Side-chain swaps in an antibody Fv designed against a Plantactinospora flavin reductase

The target, flavin reductase (possibly a single domain of it): MNINEPGRPHVPLRPLWLCRSCTAAWPCPTARNRLPVEYHADPVGLHRYLAAMLQAAIDDLYRLSPDPGPDPAIMYARFLAWVRPRLLITRARLRIDASGNWCRPRGGPPSAKPRTGGEMPGGPD

The starting Fv: VH: QVQLVQSGAEVKKPGSSVKVSCKASGGTFSKNQIHWVRQAPGQGLEWMGIIIPKTGLKYYNQRFKGRVTITADESTSTAYMELSSLRSEDTAVYYCARSRGKDIRQDILAVWGQGTLVTVSS VL: DIVMTQTPLSLSVTPGQPASISCRSSQSLSFRGGYSFLHWYLQKPGQSPQLLIYENSNRASGVPDRFSGSGSGTDFTLKISRVEAEDVGVYYCMQTEIALQTFGQGTKLEIK

Here is the predicted structure of the unmutated complex.
């Protein structure tokens, strides 16, 4: 497994909402690490994206198991509750890295536009 | 090299059930999706469902309307597919399939079992 | 459900000549960044299916470079630049865009 391959997609497999790459419940740990970096300049956009994903996931999981359907509080915690703390950590790290001292970011400040899921190629071994 | 070895051919009567086994060797088992695919004589491939052995997570093709049950036994590295209420239309070769060893892309079926013929006749 | 439609369903080719198999899906299989959740399998007579091409254009291990895949969106093509006798069998495309995976009907390749 090549964990350093850039653009490897950690995106949901519908209607299960597992990560296509690591099979954890999506948003997986890798997606939670990458999305705040990608959206560091657009935190509202990240919230909007994940809220749309939350609604799609509720709809999908309700169709799979309608009685009882997915618990909205659990789904909110899964998709959104972690976002603000992770954005705060990401912004603090970028300020430390951008100060120009020993903590300077590797390769300079990121400017990559936010991605929607499924943007990375992969291959079997 | 991971290998998948399936149980032998079976002849069944309509209305009964069949349980096909798929033993994995030479690789990881618990975290890998095991897919089941069938092929009626002279026909194409039909995807039936998956299991992740470690979590027991399952997803089935709704075409089978609850007649399919997929299970796994981590201690023997063996997956099972049970098809109930058998009909003559269920006569087919049943395959298990999965990704290669450490490839985390679980939808790429690089390893296939040899197939198990199930014949449903009276 | 995503319906996969292959054309032609049967193909007879003189050895050394090219062959082309089309696969069309009822929904887009492509994602931003050029990823396609479309795979090709070959089932030789009397054998289990074998992986041929994954994610549209990547050859599986041991697959000769005369096989290539291309396309995007809903339209995909498998090409064999020079058909050989060992290429006989049935070719299937398969989508994994959603968890309910589906195959095309298959294309039977024969040597003329």

The site centred on a target loop running from R8 to T23, where arginines lie among prolines and leucines. At the start, light CDR3 hydrogen-bonded to target R14 and R20, heavy CDR2 lay against target P15, L16, L18 and L64, and heavy CDR3 reached target S21 and T23. Binder residues are marked heavy or light and numbered sequentially along each chain, without an antibody numbering scheme.

Nothing was measured in the laboratory: all structures and outcomes were computed predictions.

1. Introduced into the starting Fv, light Y35→I gave a predicted affinity that was roughly conserved. The CDR1 tyrosine had rested on target P9, whereas isoleucine found no lasting partner. The pose also moved, separating heavy R105 from the like-charged target R8, so a loss and a relief may have cancelled. The swap was not kept.

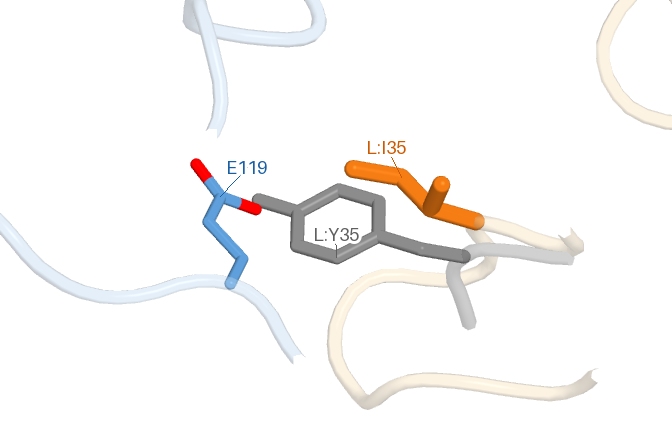
Light Y35→I with target E119, the old binder laid onto the new pose; close-ups show the old side chain in gray, the new in orange and target residues in blue. In every panel, a dashed line is a polar contact in that particular model; the description keeps to bonds found in a majority of the models.

2. Following heavy Y59→A, the modelled complex was far less stable. This CDR2 tyrosine had covered target P15, L16 and L64, a nonpolar patch that a methyl group probably could not span. The variant could not be placed reliably on the target, and the starting design remained the current lead.

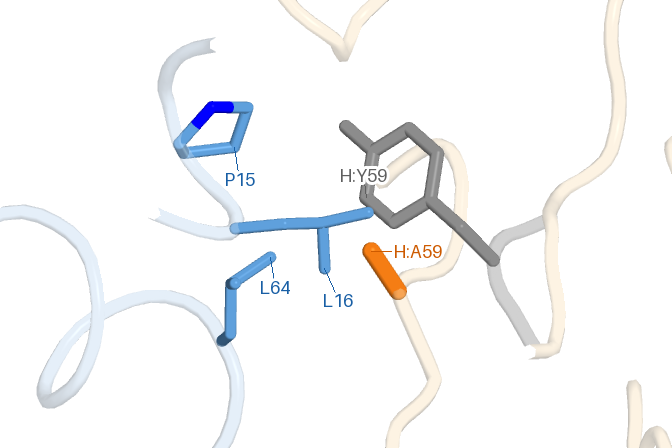
Heavy Y59→A with target P15, L16 and L64.

3. What heavy I108→F / light Y54→F / light E97→D produced was weaker predicted binding. Neither of the first two positions held a steady contact before or after. In CDR3, light D97 kept the backbone hydrogen bond to target R20 and added a salt bridge to it, as did heavy D107 in the shifted pose. These gains did not explain the decline, and all three swaps were dropped.

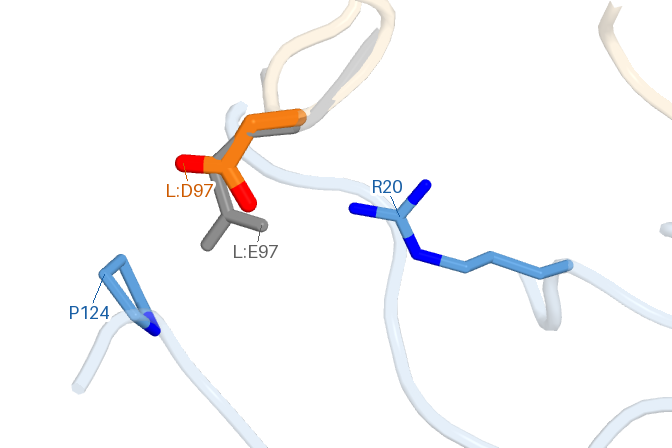
Light E97→D with target R20 and P124.

4. Given heavy Y59→W / light Y54→G, predicted binding dropped. No dependable pose emerged. Tryptophan may have fitted poorly against target P15, L16 and L64, or glycine may have loosened the framework at light 54, which had no regular target contact. The two effects could not be separated, and neither swap was kept.

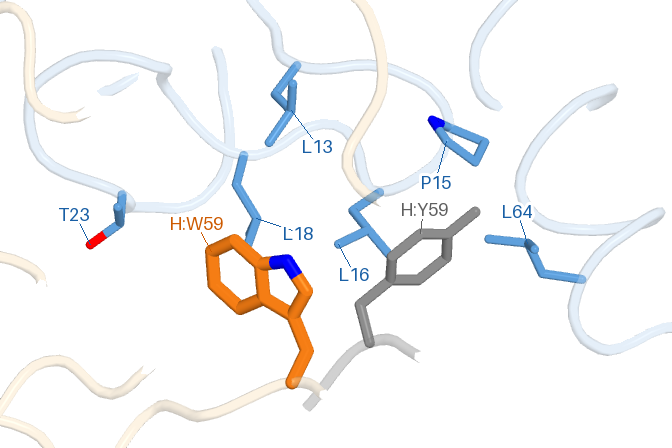
Heavy Y59→W with target L13, P15, L16, L18, T23 and L64.

5. Introduced together, light F31→Y / light E55→Y / light I98→F left predicted affinity severely compromised. Beforehand, light F31 in CDR1 had touched target E119, light I98 in CDR3 had grazed target L13 and R14, and light E55 in CDR2 had lacked a steady partner. The variant's pose was too uncertain to blame any one swap, and the current lead stood.

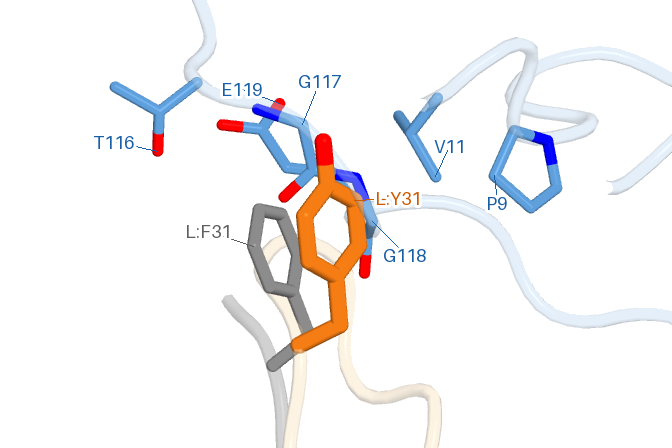
Light F31→Y, the variant laid onto the earlier design's pose, with target P9, V11 and T116 to E119.

6. Following light F37→I, the complex was predicted to be less stable. The CDR1 phenylalanine had lain against target R20. In a shifted pose, isoleucine touched both target R20 and R8, and heavy D107 formed a salt bridge with the latter. A flat ring can stack against arginine in a way that a branched chain cannot, which may have outweighed the added contacts. Phenylalanine stayed.

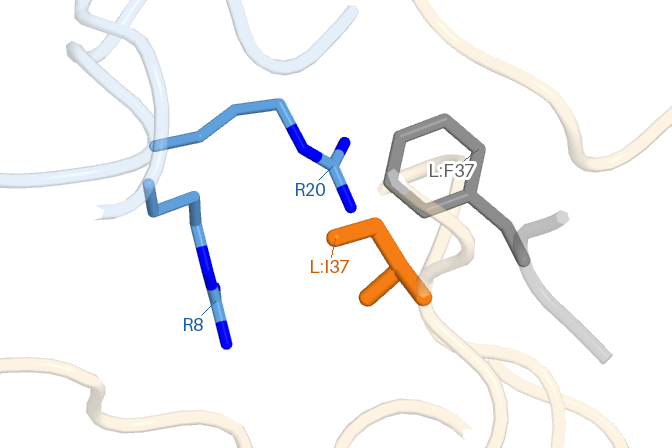
Light F37→I with target R8 and R20.

7. Heavy Q106→L produced tighter predicted binding. The CDR3 glutamine had touched only target T23. With the pose adjusted, leucine also met target L13, L18 and R20, and its backbone hydrogen-bonded to that of the arginine. Nearby, heavy I104 reached target C22 and heavy D107 formed a salt bridge with target R20. A nonpolar side chain settling among the target's leucines probably drew the loop into place. This variant became the current lead.

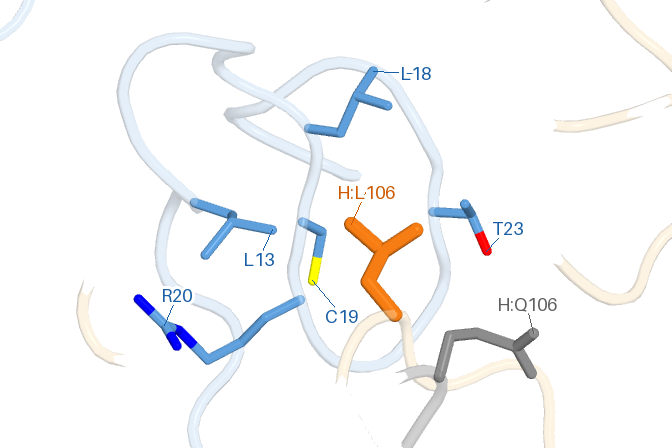
Heavy Q106→L with target L13, L18, C19, R20 and T23.

8. With heavy R105→E / light F31→Y, predicted binding rose. Heavy R105, in CDR3, had touched target S21 but held a positive charge near target R8; glutamate turned that opposition into a salt bridge. Light F31 had by now lain on target P9 and V11, and tyrosine kept only the valine contact. Charge reversal was the likelier cause, although it was never tested alone. Both swaps were carried forward.

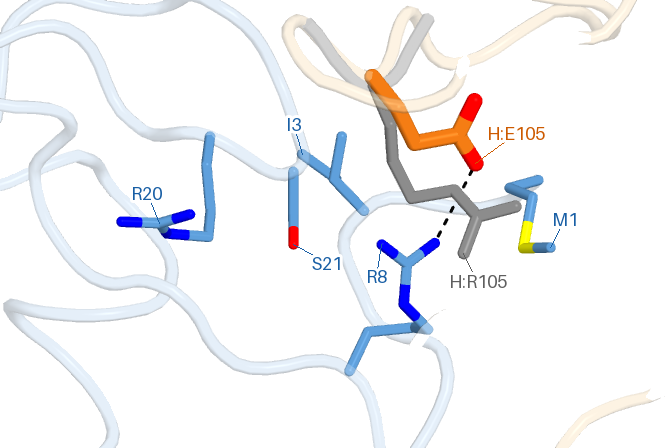
Heavy R105→E with target M1, I3, R8, R20 and S21.

9. Brought into the current lead, heavy K102→E / heavy D103→I / light F37→Y compromised the computed affinity. Both heavy CDR3 positions, previously unengaged, now touched target I3, while light Y37 kept target R20 but lost P9. Among other rearrangements, heavy I104 traded its backbone hydrogen bond to target T23 for simple packing, and heavy L57 left target L16. The losses may have outweighed the gains, but no single swap could be blamed. None was kept.

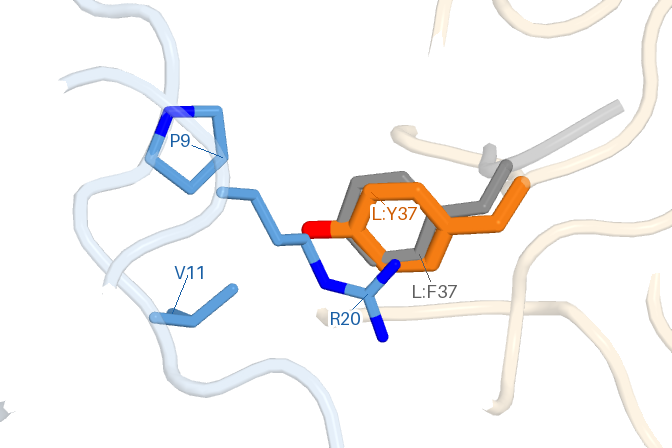
Light F37→Y with target P9, V11 and R20.

10. After light T96→D, the modelled complex was much less stable. The CDR3 aspartate preserved the backbone hydrogen bond to target R20 and gained a salt bridge with target R8. However, heavy L106 lost its packing against target L18 and R20, and heavy I104 its hydrogen bond to target T23. The new charge pair seemed to come at the expense of the seating of heavy CDR3, and threonine was retained.

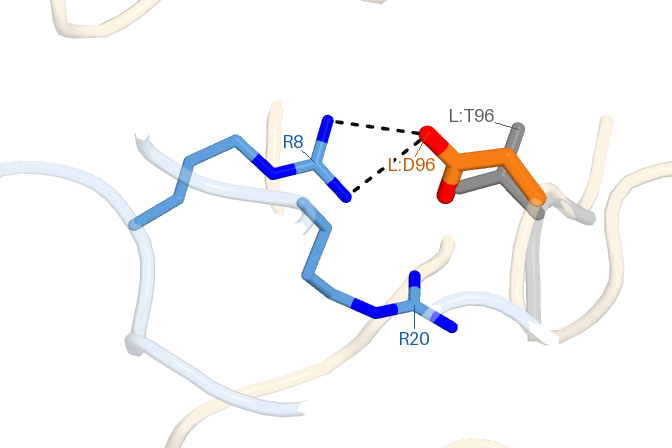
Light T96→D with target R8 and R20, the old binder laid onto the new pose.

11. What heavy D103→S / light G34→R / light A99→L produced was tighter modelled binding. In CDR3, light L99 kept alanine's contacts with target L13 and L16 and its backbone pairing with target R14, and extended to target P15. Heavy S103 only brushed target I3, and light 34 stayed unengaged. Heavy L57 and Y59 gave up target L16, and heavy L106 gave up target T23. Fuller coverage of the nonpolar patch by light L99 was a plausible but untested explanation. All three swaps entered the current lead.

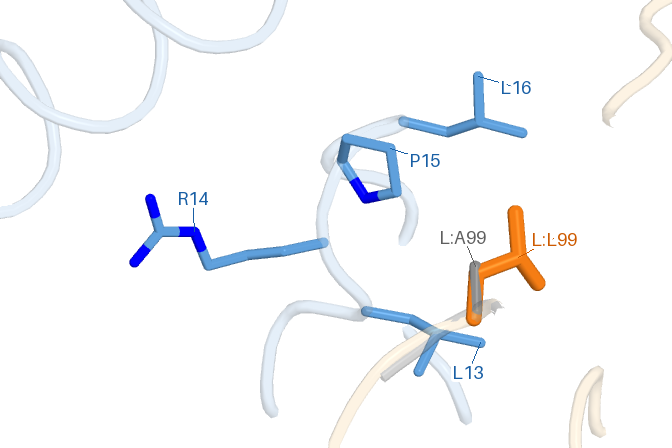
Light A99→L with target L13, R14, P15 and L16.

12. Given heavy K54→R / heavy D107→T, predicted binding stayed about level. In CDR2, heavy R54 hydrogen-bonded to target T23 and the backbone of target C22, where lysine had made no lasting contact. Heavy T107 exchanged the salt bridge with target R20 for packing on target L13. As the pose moved, heavy I104 released target C22 and T23, while heavy E105 reached target G7 and P9. The trades appeared to balance, and the swaps were not adopted.

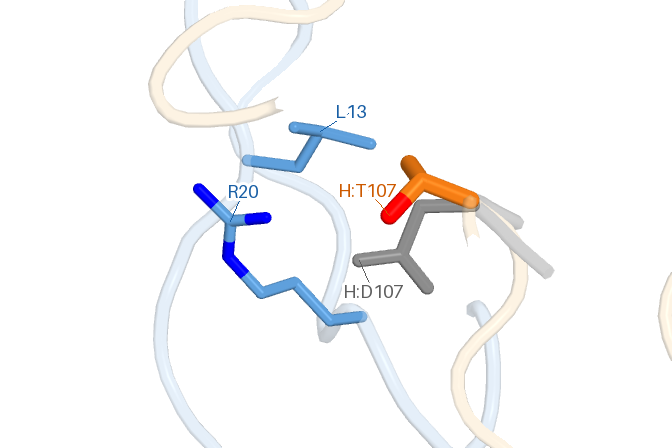
Heavy D107→T with target L13 and R20.

13. Introduced alone, light I98→E left the expected affinity essentially conserved. Both side chains merely skimmed target L13 and R14, suggesting that this CDR3 position was peripheral enough to accept a charge. The current lead was unchanged.

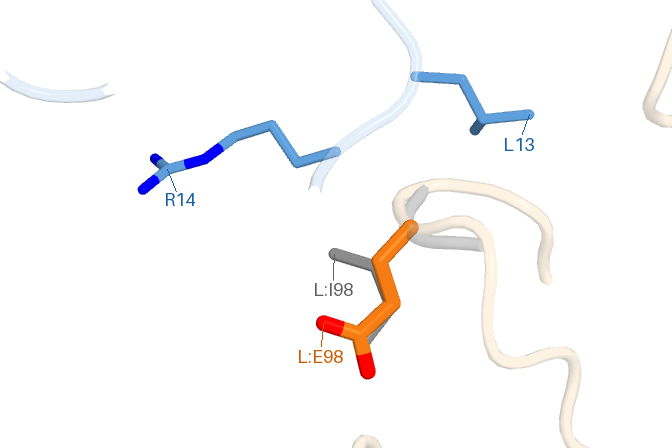
Light I98→E with target L13 and R14.

14. Following heavy D107→T by itself, the modelled complex was about equally stable. Threonine again left target R20 for L13, and in the shifted pose heavy I104 lost target C22 and T23. Backbone hydrogen bonds from heavy S103 to target R8 and from heavy E105 to target G7 may have compensated. Comparison with round 12 implied that the hydrogen bonds of heavy R54 had added little. Aspartate stayed.

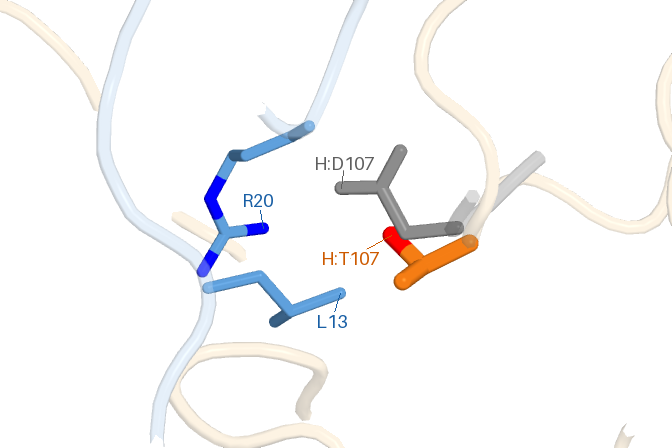
Heavy D107→T with target L13 and R20.

15. Heavy K54→R / heavy I104→L / light I98→Q produced virtually unaltered predicted binding. Heavy L104 reproduced isoleucine's packing on target C22 and its backbone hydrogen bond to target T23. Heavy R54 scarcely reached that threonine, and light Q98 remained at the fringe of target L13 and R14. Heavy R100 came near the like-charged target R8 without evident cost. The swaps were not kept.

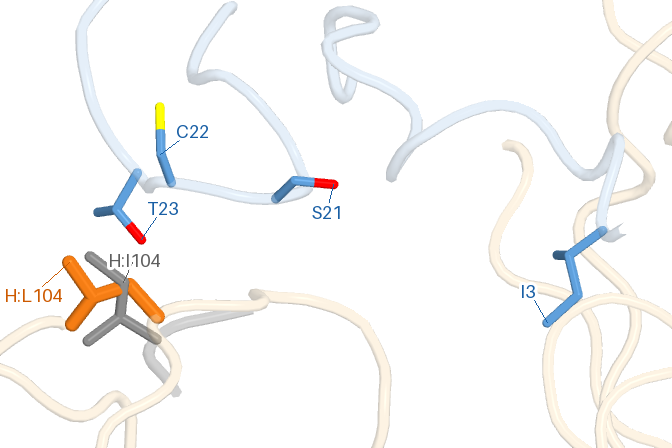
Heavy I104→L with target I3, S21, C22 and T23.

The best design was that of round 11, with a confidently modelled interface and predicted binding far better than at the start. It carried heavy D103→S / R105→E / Q106→L and light F31→Y / G34→R / A99→L.

Its sequence: VH: QVQLVQSGAEVKKPGSSVKVSCKASGGTFSKNQIHWVRQAPGQGLEWMGIIIPKTGLKYYNQRFKGRVTITADESTSTAYMELSSLRSEDTAVYYCARSRGKSIELDILAVWGQGTLVTVSS VL: DIVMTQTPLSLSVTPGQPASISCRSSQSLSYRGRYSFLHWYLQKPGQSPQLLIYENSNRASGVPDRFSGSGSGTDFTLKISRVEAEDVGVYYCMQTEILLQTFGQGTKLEIK

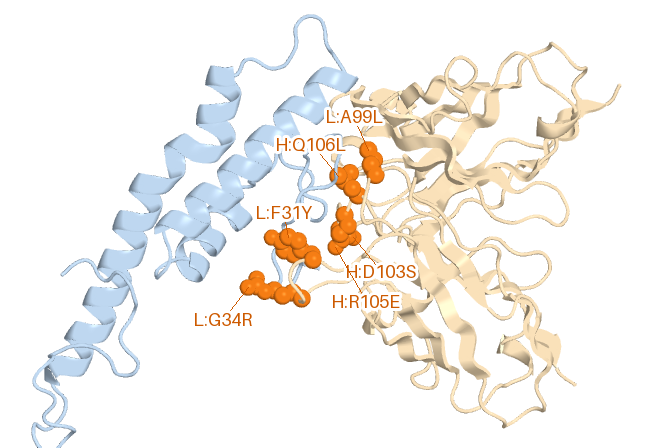
The whole final complex, with the target in pale blue, the binder in pale orange and the side chains that differ from the start as orange spheres.

Against this target, the predictions favored nonpolar packing combined with backbone hydrogen bonds to the loop. Leucine at heavy 106, against target L13, L18 and R20, was the only improvement traced to a single swap. Leucine at light 99 and tyrosine at heavy 59 covered the patch around target P15, while isoleucine or leucine at heavy 104 held target C22 and T23.

Around the target's arginines, they favored a ring and selectively placed acids. Target R20 was held by phenylalanine at light 37, backbone hydrogen bonds from light T96 and E97, and a replaceable salt bridge from heavy D107. Target R8 finally lay against heavy E105 and formed a salt bridge with light E55. At the helices, light Y31 hydrogen-bonded to target Y49, and light R32 engaged target E38 and Y39.

The predictions disfavored alanine at heavy 59, isoleucine at light 37 and aspartate at light 96, whereas light 98 tolerated glutamate or glutamine. Extra salt bridges were no guarantee of better predicted binding, least of all when heavy L106 lost its packing as they formed.